# Mutating a nanobody against a cyanobacterial polyketide cyclase

The target is a polyketide cyclase from Cyanobacteriota, possibly a single domain of the full protein.

Target sequence: MLALVLLLPNVVRYSEKIVVNAPIAEVYDNIRLQERLMSWSAWPEATGSTCSLENADGTVGARTVFFNQGKRFGHQEIIDLKPNQKVSLTLVNSGPLKHTPYLDFDLRALAKDQTEVTLNFVNTYQKPFQVPAKLLGIVKWTRALQVKDLEGLKTYSELQRAV

Starting nanobody: QVQLVESGGGLVQAGGSLRLSCAASGFTISNYVMHWYRQAPGKEREWVAAIGSDPGDTHYADSVKGRFTISRDNAKNTVYLQMNSLKPEDTAVYYCNVIVIRPGEPAEEYWGQGTQVTVSS

Predicted complex (target, then binder):
């Protein structure tokens, strides 16, 4: 039984989708500009964290640093941008379950004022930390927050349109 | 093992120039965003510059724009920071930084040991 548990994959991969009633260029900027992302993301409240931009926003290499109780515990970095098509990010943290999330936001115009956003999530755990992450429901909890992120992006982007 | 080694620091008079190098080993820099940071005595480490996998994709802190140029030589697995019009406030230890991502493994952040730059007035 224990040997079979150690054979569990250390890579967790899934996708979530949402339709945002806003032009693709506006949705792209609402994801790319981490200043805006921090306004709509569910993560700061859910984790009790604060964050700040470390460098130039919305560019490849842009980093947002995360703090808990005044201590830096990680950051996320934009690692690739394809204008109006994709924003790719990775996170590095010093948490007890050593893992590195990778996020791709893929955008597709369905209409002039309607954008499909697909969040592709890949999380790689240092073995054997995938075991406690799955058993403690951390994988499910993370996925639920990603859905809330997409809902926040939708609300944020559509309220911009109401002006 | 991943290693970043900075070199090229030294003592220079205000208005002078230095070129820093960051030699990487244990991975190939070609597909990675490379960063320079600096830390002055008694201050927090601050970001200076970044270069994407596209060598023209460069970004700078406001305090160094127009004076510093980041570049990469993928054949030599090395990143450079050309520092011109140096000011006493540029005095710091300069660090190279990268996040390395390998298939099936967590990404890891790496720092070099740093190189001292001292700008006299």

The site spans several strands and neighbouring loops. Target Arg63, His75 and Glu77 form a polar patch beside the hydrophobic Val92, while loops supply Glu54, Thr59, Val60, Lys98 and Gln126. Numbering is sequential along each chain, with no antibody scheme.

All structures and outcomes here are computed rather than measured, with each mutation's effect inferred from how a predictive model rates the interface. Every round modifies the best design so far, the current lead, which is initially the starting nanobody.

## Round 1: Ile101His, Glu105Arg, Pro106Gly

In CDR3, Ile101 rests against target Thr90, Glu105 grazes target Thr124, and Pro106 lies against target Tyr125 and Gln126. Together the mutations reduce predicted binding and are dropped.

His101 keeps its contact, and Arg105 brushes target Lys98, Thr100 and Gln126. Gly106 only skims target His99 and Thr100, and binder Gly104 loses its backbone hydrogen bond to target Asn10. Exchanging rigid proline for flexible glycine may loosen the loop, though that effect is not isolated.

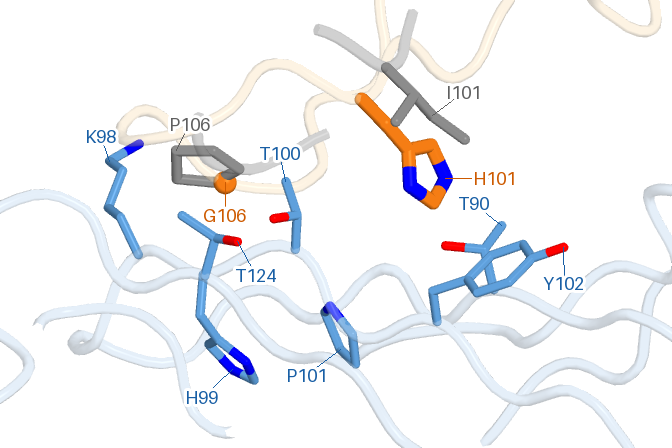
Pro106Gly and Ile101His near target Thr90, His99 and Thr100, with old side chains gray, new ones orange and target residues blue. Each close-up shows one of several predicted models, with close polar atoms joined by dashes; the description keeps to bonds found in a majority of the models.

## Round 2: Glu105Ser

Glu105, in marginal contact with target Thr124, becomes a small, neutral serine. Predicted binding is reduced, so glutamate stays.

Serine still grazes Thr124, and binder Pro106 now settles against that target residue. These contacts do not explain the decline.

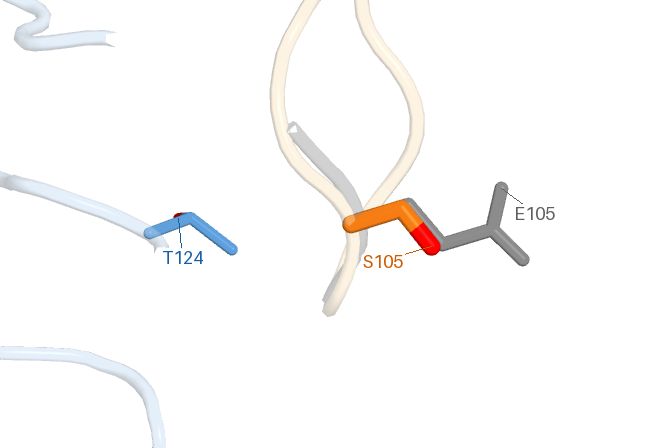
Glu105Ser beside target Thr124.

## Round 3: Gly52Tyr

CDR2 Gly52 lies just within reach of target Val60. Tyrosine here is expected to reduce affinity sharply and is rejected.

The model can no longer place the nanobody reliably. A likely reason is that an aromatic ring needs more room than this glycine position offers.

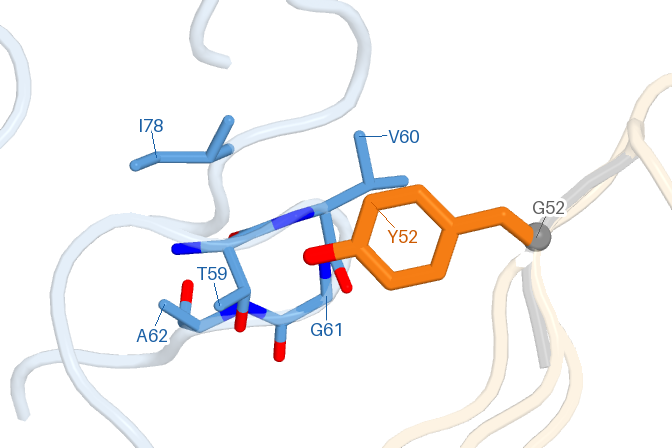
Gly52Tyr overlaid on the current lead's pose, near target Thr59, Val60 and Ile78.

## Round 4: Glu109Ser

CDR3 Glu109 forms a salt bridge with target Arg63. With serine, predicted binding falls steeply, and the current lead stands.

No dependable complex emerges. Serine is uncharged and shorter, so it probably cannot replace the carboxylate's pairing with arginine.

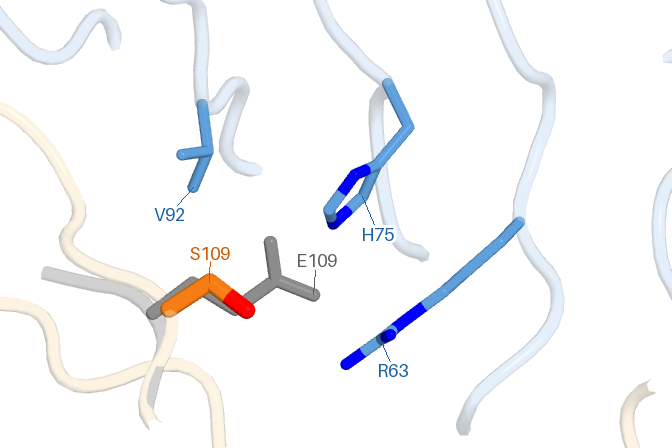
Glu109Ser overlaid on the current lead's pose, with target Arg63, His75 and Val92.

## Round 5: His35Tyr

CDR1 His35 nestles against target Gly61 and Arg63 and hydrogen bonds to target Arg63 and Glu77. Tyrosine greatly reduces predicted binding and is discarded.

The binding orientation becomes uncertain. Histidine's compact ring can both donate and accept hydrogen bonds, whereas tyrosine's hydroxyl sits farther out and may overshoot these partners.

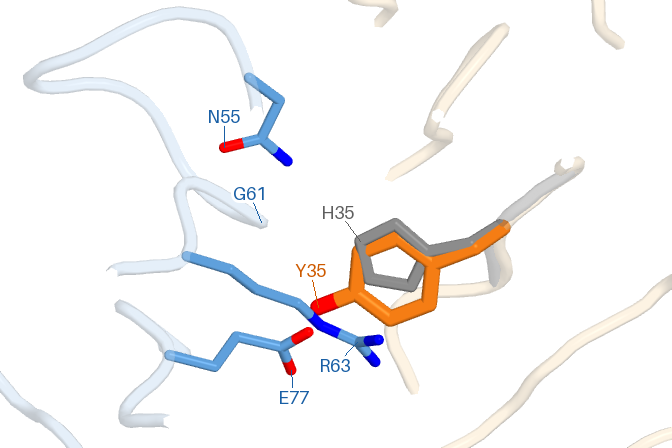
His35Tyr superimposed on the current lead's pose, among target Gly61, Arg63 and Glu77.

## Round 6: Glu109Leu

Leucine replaces the glutamate paired with target Arg63. A large loss of affinity is expected, and Glu109 remains.

The prediction settles on no clear arrangement. Leucine offers comparable bulk without charge, suggesting that filling the space beside the arginine is insufficient.

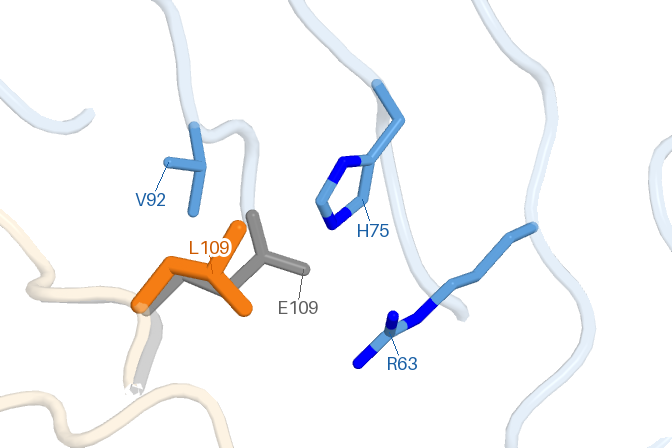
Glu109Leu superimposed on the current lead's pose, near target Arg63, His75 and Val92.

## Round 7: His35Gln

Glutamine replaces the histidine linking target Arg63 and Glu77. Predicted binding is strongly reduced, so histidine is retained.

The variant cannot be positioned with confidence. Glutamine also donates and accepts hydrogen bonds, so the ring's shape and rigidity probably matter as well.

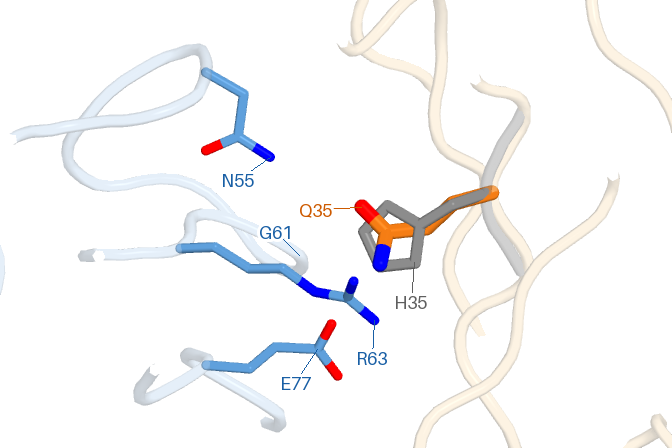
His35Gln laid over the current lead's pose, with target Gly61, Arg63 and Glu77.

## Round 8: His35Arg, Glu105Gly, Ala107Ser

His35 bonds to target Arg63 and Glu77, Glu105 skims target Thr124, and CDR3 Ala107 meets target Thr100 through packing and a backbone hydrogen bond. The combination is expected to reduce affinity severely and is set aside.

No trustworthy interface results. Placing arginine beside target Arg63 could cause crowding and repulsion, but the other mutations may contribute.

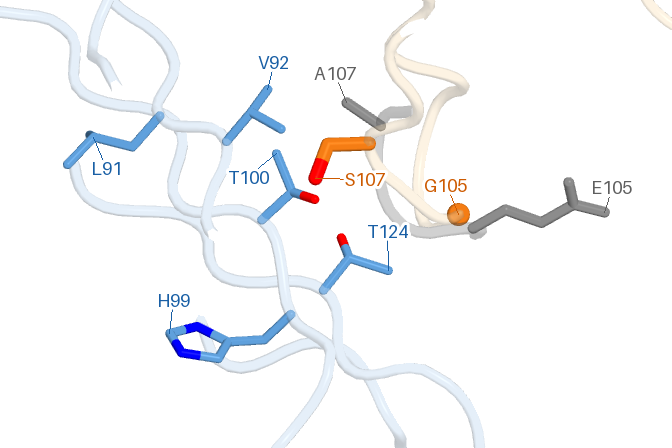
Ala107Ser and Glu105Gly laid over the current lead's pose, near target His99, Thr100 and Thr124.

## Round 9: Ile99Val

CDR3 Ile99 contacts target Arg63, His75, Glu77, Thr90 and Val92. Shortening it by one carbon improves predicted binding, and this variant becomes the current lead.

Val99 keeps close contact only with target Val92, and binder Ile101 eases away from target Thr90. Valine may preserve the useful hydrophobic contact while leaving the charged residues more room for their polar partners. More contact is not always more favorable.

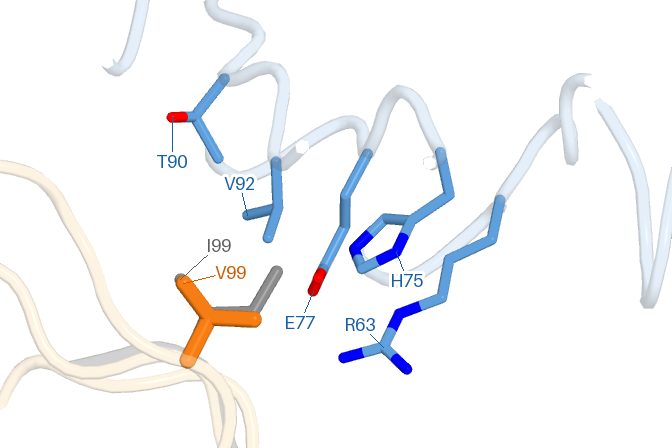
Ile99Val among target Arg63, His75, Glu77, Thr90 and Val92.

## Round 10: Glu105Ser

With Val99 in place, Glu105 still only grazes target Thr124. Serine again lowers predicted binding and is not kept.

The light contact persists, and binder Val33 gains packing against target Val60. Neither accounts for the loss, which might involve charge or loop conformation.

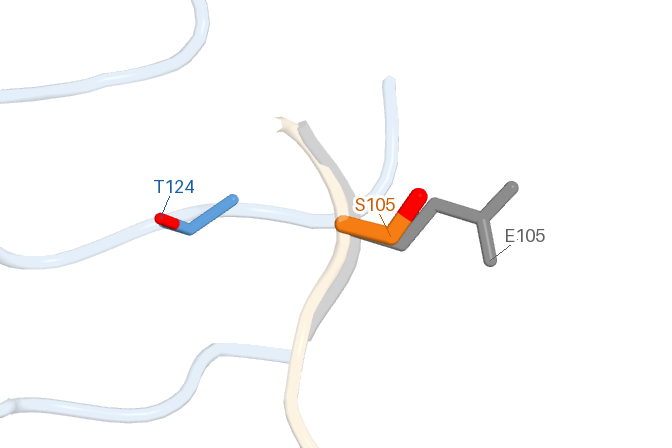
Glu105Ser next to target Thr124.

## Round 11: His59Ser, Pro103Glu, Glu105Ser

CDR2 His59 leans on target Thr59, CDR3 Pro103 has no consistent partner, and Glu105 brushes target Thr124. Predicted binding is essentially unchanged, and the current lead stays.

Ser59 and Ser105 retain those contacts. Binder Val33 gains packing with target Val60 and Ile79, as does framework Trp47 with target Ala56. The other mutations may offset the cost of Glu105Ser, perhaps through closer packing or restored negative charge.

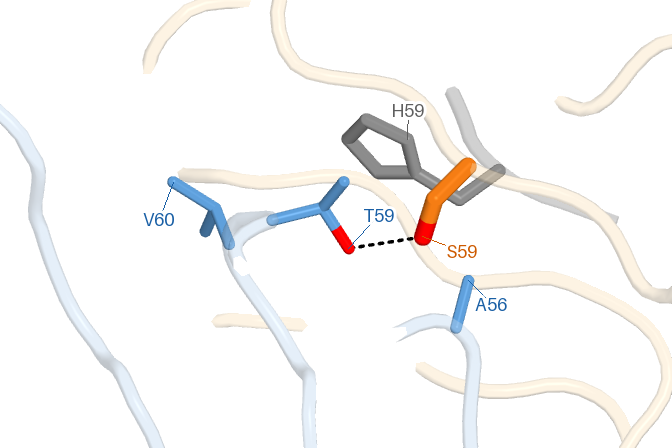
His59Ser beside target Ala56, Thr59 and Val60.

## Round 12: His59Thr, Gly104Asp, Glu109Asn

His59 contacts target Thr59, the Gly104 backbone bonds to target Asn10, and Glu109 pairs with target Arg63. Predicted binding drops sharply, and none of the mutations is kept.

The nanobody's placement is unresolved. Losing the salt bridge is a plausible cause, although replacing glycine could also strain the loop.

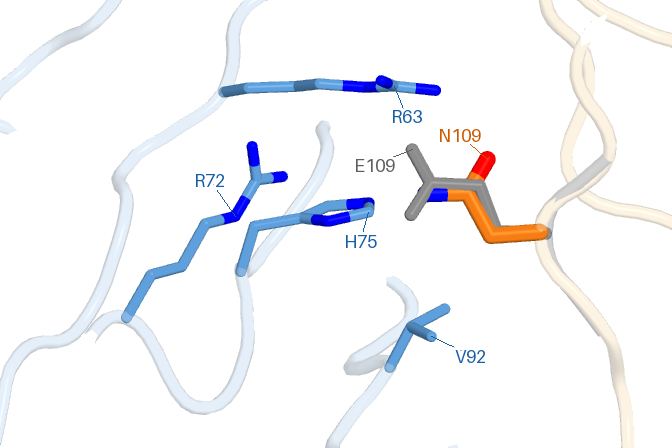
Glu109Asn overlaid on the current lead's pose, with target Arg63, Arg72 and His75.

## Round 13: Asn31Arg, Asp54Asn, Val99Ile

CDR1 Asn31 and CDR2 Asp54 lack steady target contacts, while Val99 sits against target Val92. This set is expected to reduce affinity greatly and is dropped.

No reliable complex is predicted. Ile99 was compatible with the starting interface, which implicates one or both of the other mutations. Both make the binder more positive, but the contacts offer no explanation.

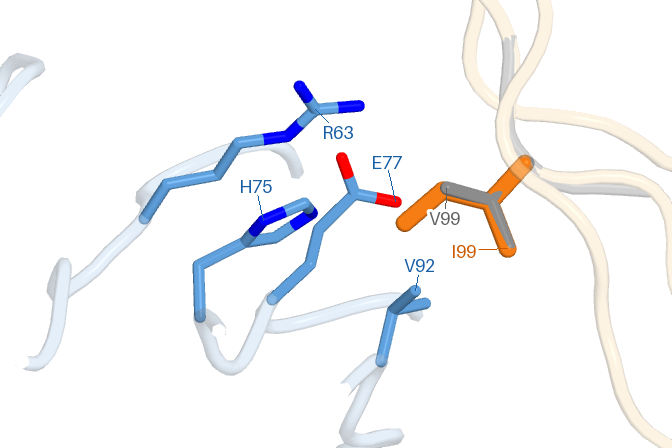
Val99Ile near target Arg63, His75, Glu77 and Val92.

## Round 14: His35Arg, Val99Ile, Glu109Tyr

His35 and Glu109 both engage target Arg63, and Val99 touches target Val92. Predicted binding is far weaker, leaving the current lead in place.

The model finds no convincing orientation. Adding a positive charge near target Arg63 while removing a negative one probably disrupts its polar network, though the individual effects cannot be separated.

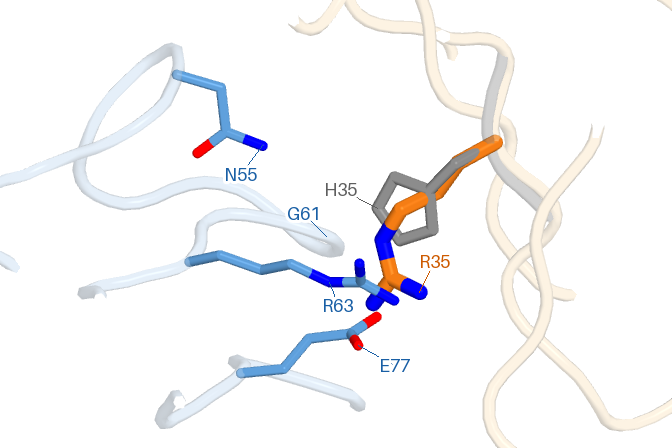
His35Arg superimposed on the current lead's pose, among target Gly61, Arg63 and Glu77.

## Round 15: Val99Pro

Proline replaces the valine resting on target Val92. Expected affinity falls markedly, so valine stays.

The complex is too uncertain to read. Although similar in size, proline lacks a backbone NH and restricts backbone angles, which may distort the base of CDR3.

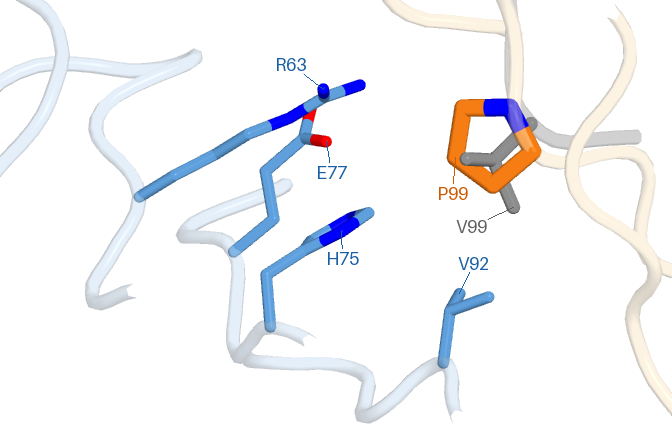
Val99Pro with target Arg63, His75, Glu77 and Val92.

## Round 16: His59Ser, Ile101Lys, Arg102Gln

His59 rests on target Thr59, Ile101 grazes target Thr90, and CDR3 Arg102 has no stable partner. The combination is expected to enhance affinity, and all three mutations enter the current lead.

Ser59 lightly touches target Ala56, Thr59 and Val60, Lys101 brushes target Thr124, and binder Val33 gains packing against target Ile79. That gain also accompanies Ser59 in round 11, so a smaller side chain may let this face settle closer. No single mutation can be credited, however.

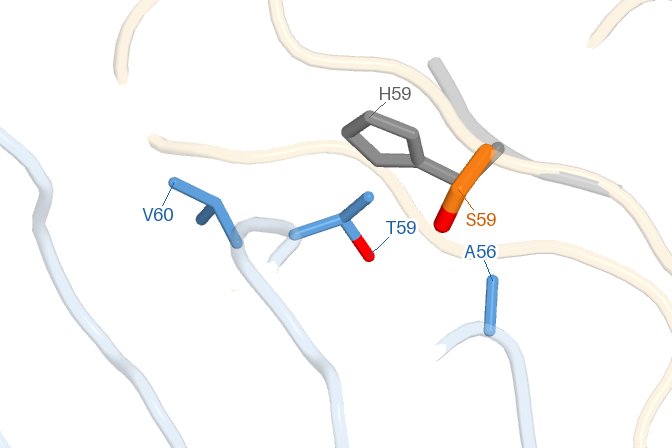
His59Ser near target Ala56, Thr59 and Val60.

## Round 17: Asn97Phe, Val99Ile, Pro106Ser

CDR3 Asn97 hydrogen bonds to target Arg63, Val99 meets target Val92, and Pro106 fits against target Lys98, His99, Tyr125 and Gln126. Predicted binding is greatly reduced, and the set is rejected.

No arrangement is predicted with confidence. Phenylalanine cannot make asparagine's side-chain hydrogen bond, isoleucine restores bulk, and serine gives up proline's ring. Any of these could contribute.

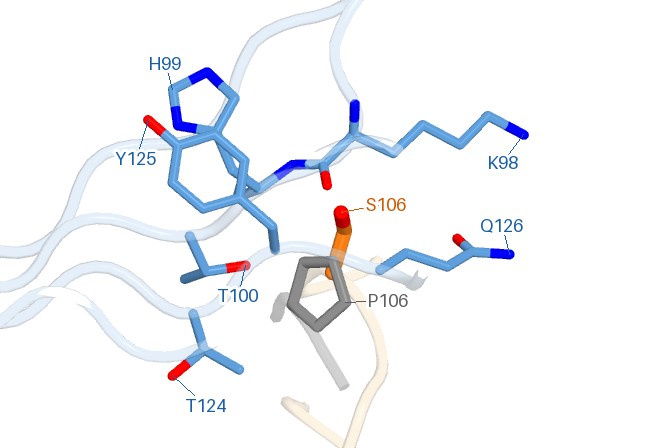
Pro106Ser among target Lys98, His99, Tyr125 and Gln126.

## Round 18: Glu109Gln

The glutamate paired with target Arg63 becomes its neutral amide counterpart. Predicted binding declines steeply, and Glu109 is retained.

The nanobody again lacks a well-defined placement. Because glutamine nearly matches glutamate in shape, this is the clearest sign that the negative charge matters.

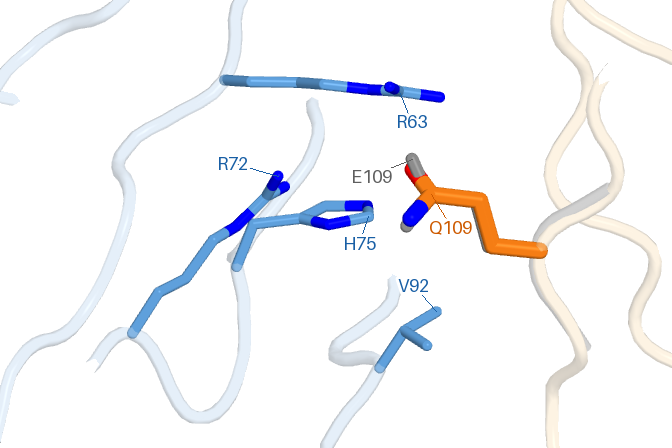
Glu109Gln laid over the current lead's pose, near target Arg63, Arg72 and His75.

## The resulting design and what the target favors

Best design overall: QVQLVESGGGLVQAGGSLRLSCAASGFTISNYVMHWYRQAPGKEREWVAAIGSDPGDTSYADSVKGRFTISRDNAKNTVYLQMNSLKPEDTAVYYCNVVVKQPGEPAEEYWGQGTQVTVSS

It carries Ile99Val from round 9 and His59Ser, Ile101Lys and Arg102Gln from round 16. Its predicted binding is much improved over the start, and its interface is modelled with confidence.

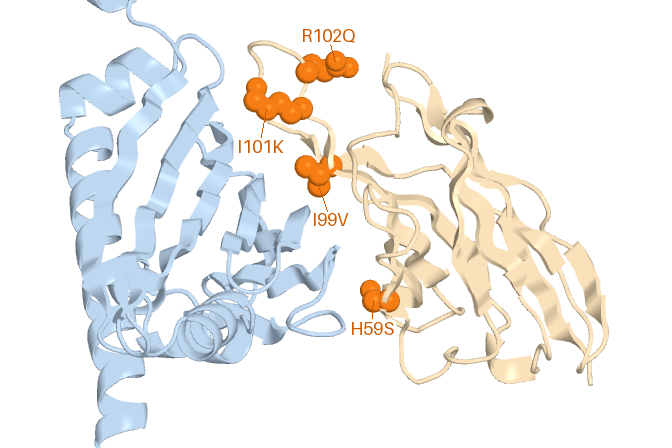
The whole final complex, with the target pale blue, the binder pale orange and side chains that differ from the start as orange spheres.

Above all, the predictions favor a precise polar network around target Arg63. Binder Glu109 supplies the negative charge, His35 bridges to target Glu77, Asn97 adds a hydrogen bond, and framework Tyr37 bonds to both target Arg63 and Glu54. Single mutations support the need for glutamate at 109 and histidine at 35, while the case for Asn97 and Tyr37 rests mainly on modelled contacts.

Around this network, the predictions favor compact hydrophobic side chains, with binder Val99 against target Val92, Val33 against target Ile79, and Pro106 against target Tyr125 and its neighbours. Binder Trp47 and Asp57 rest on target Asn55 and Val60, respectively. CDR3 is further held by backbone hydrogen bonds from Gly104 to target Asn10 and from Ala107 to target Thr100, and by a salt bridge from Glu108 to target Lys98.

Binder positions 59, 101 and 102 accept polar replacements, at least in combination. The predictions argue against neutralizing Glu109, replacing His35, or placing tyrosine at 52, isoleucine or proline at 99, or serine alone at 105.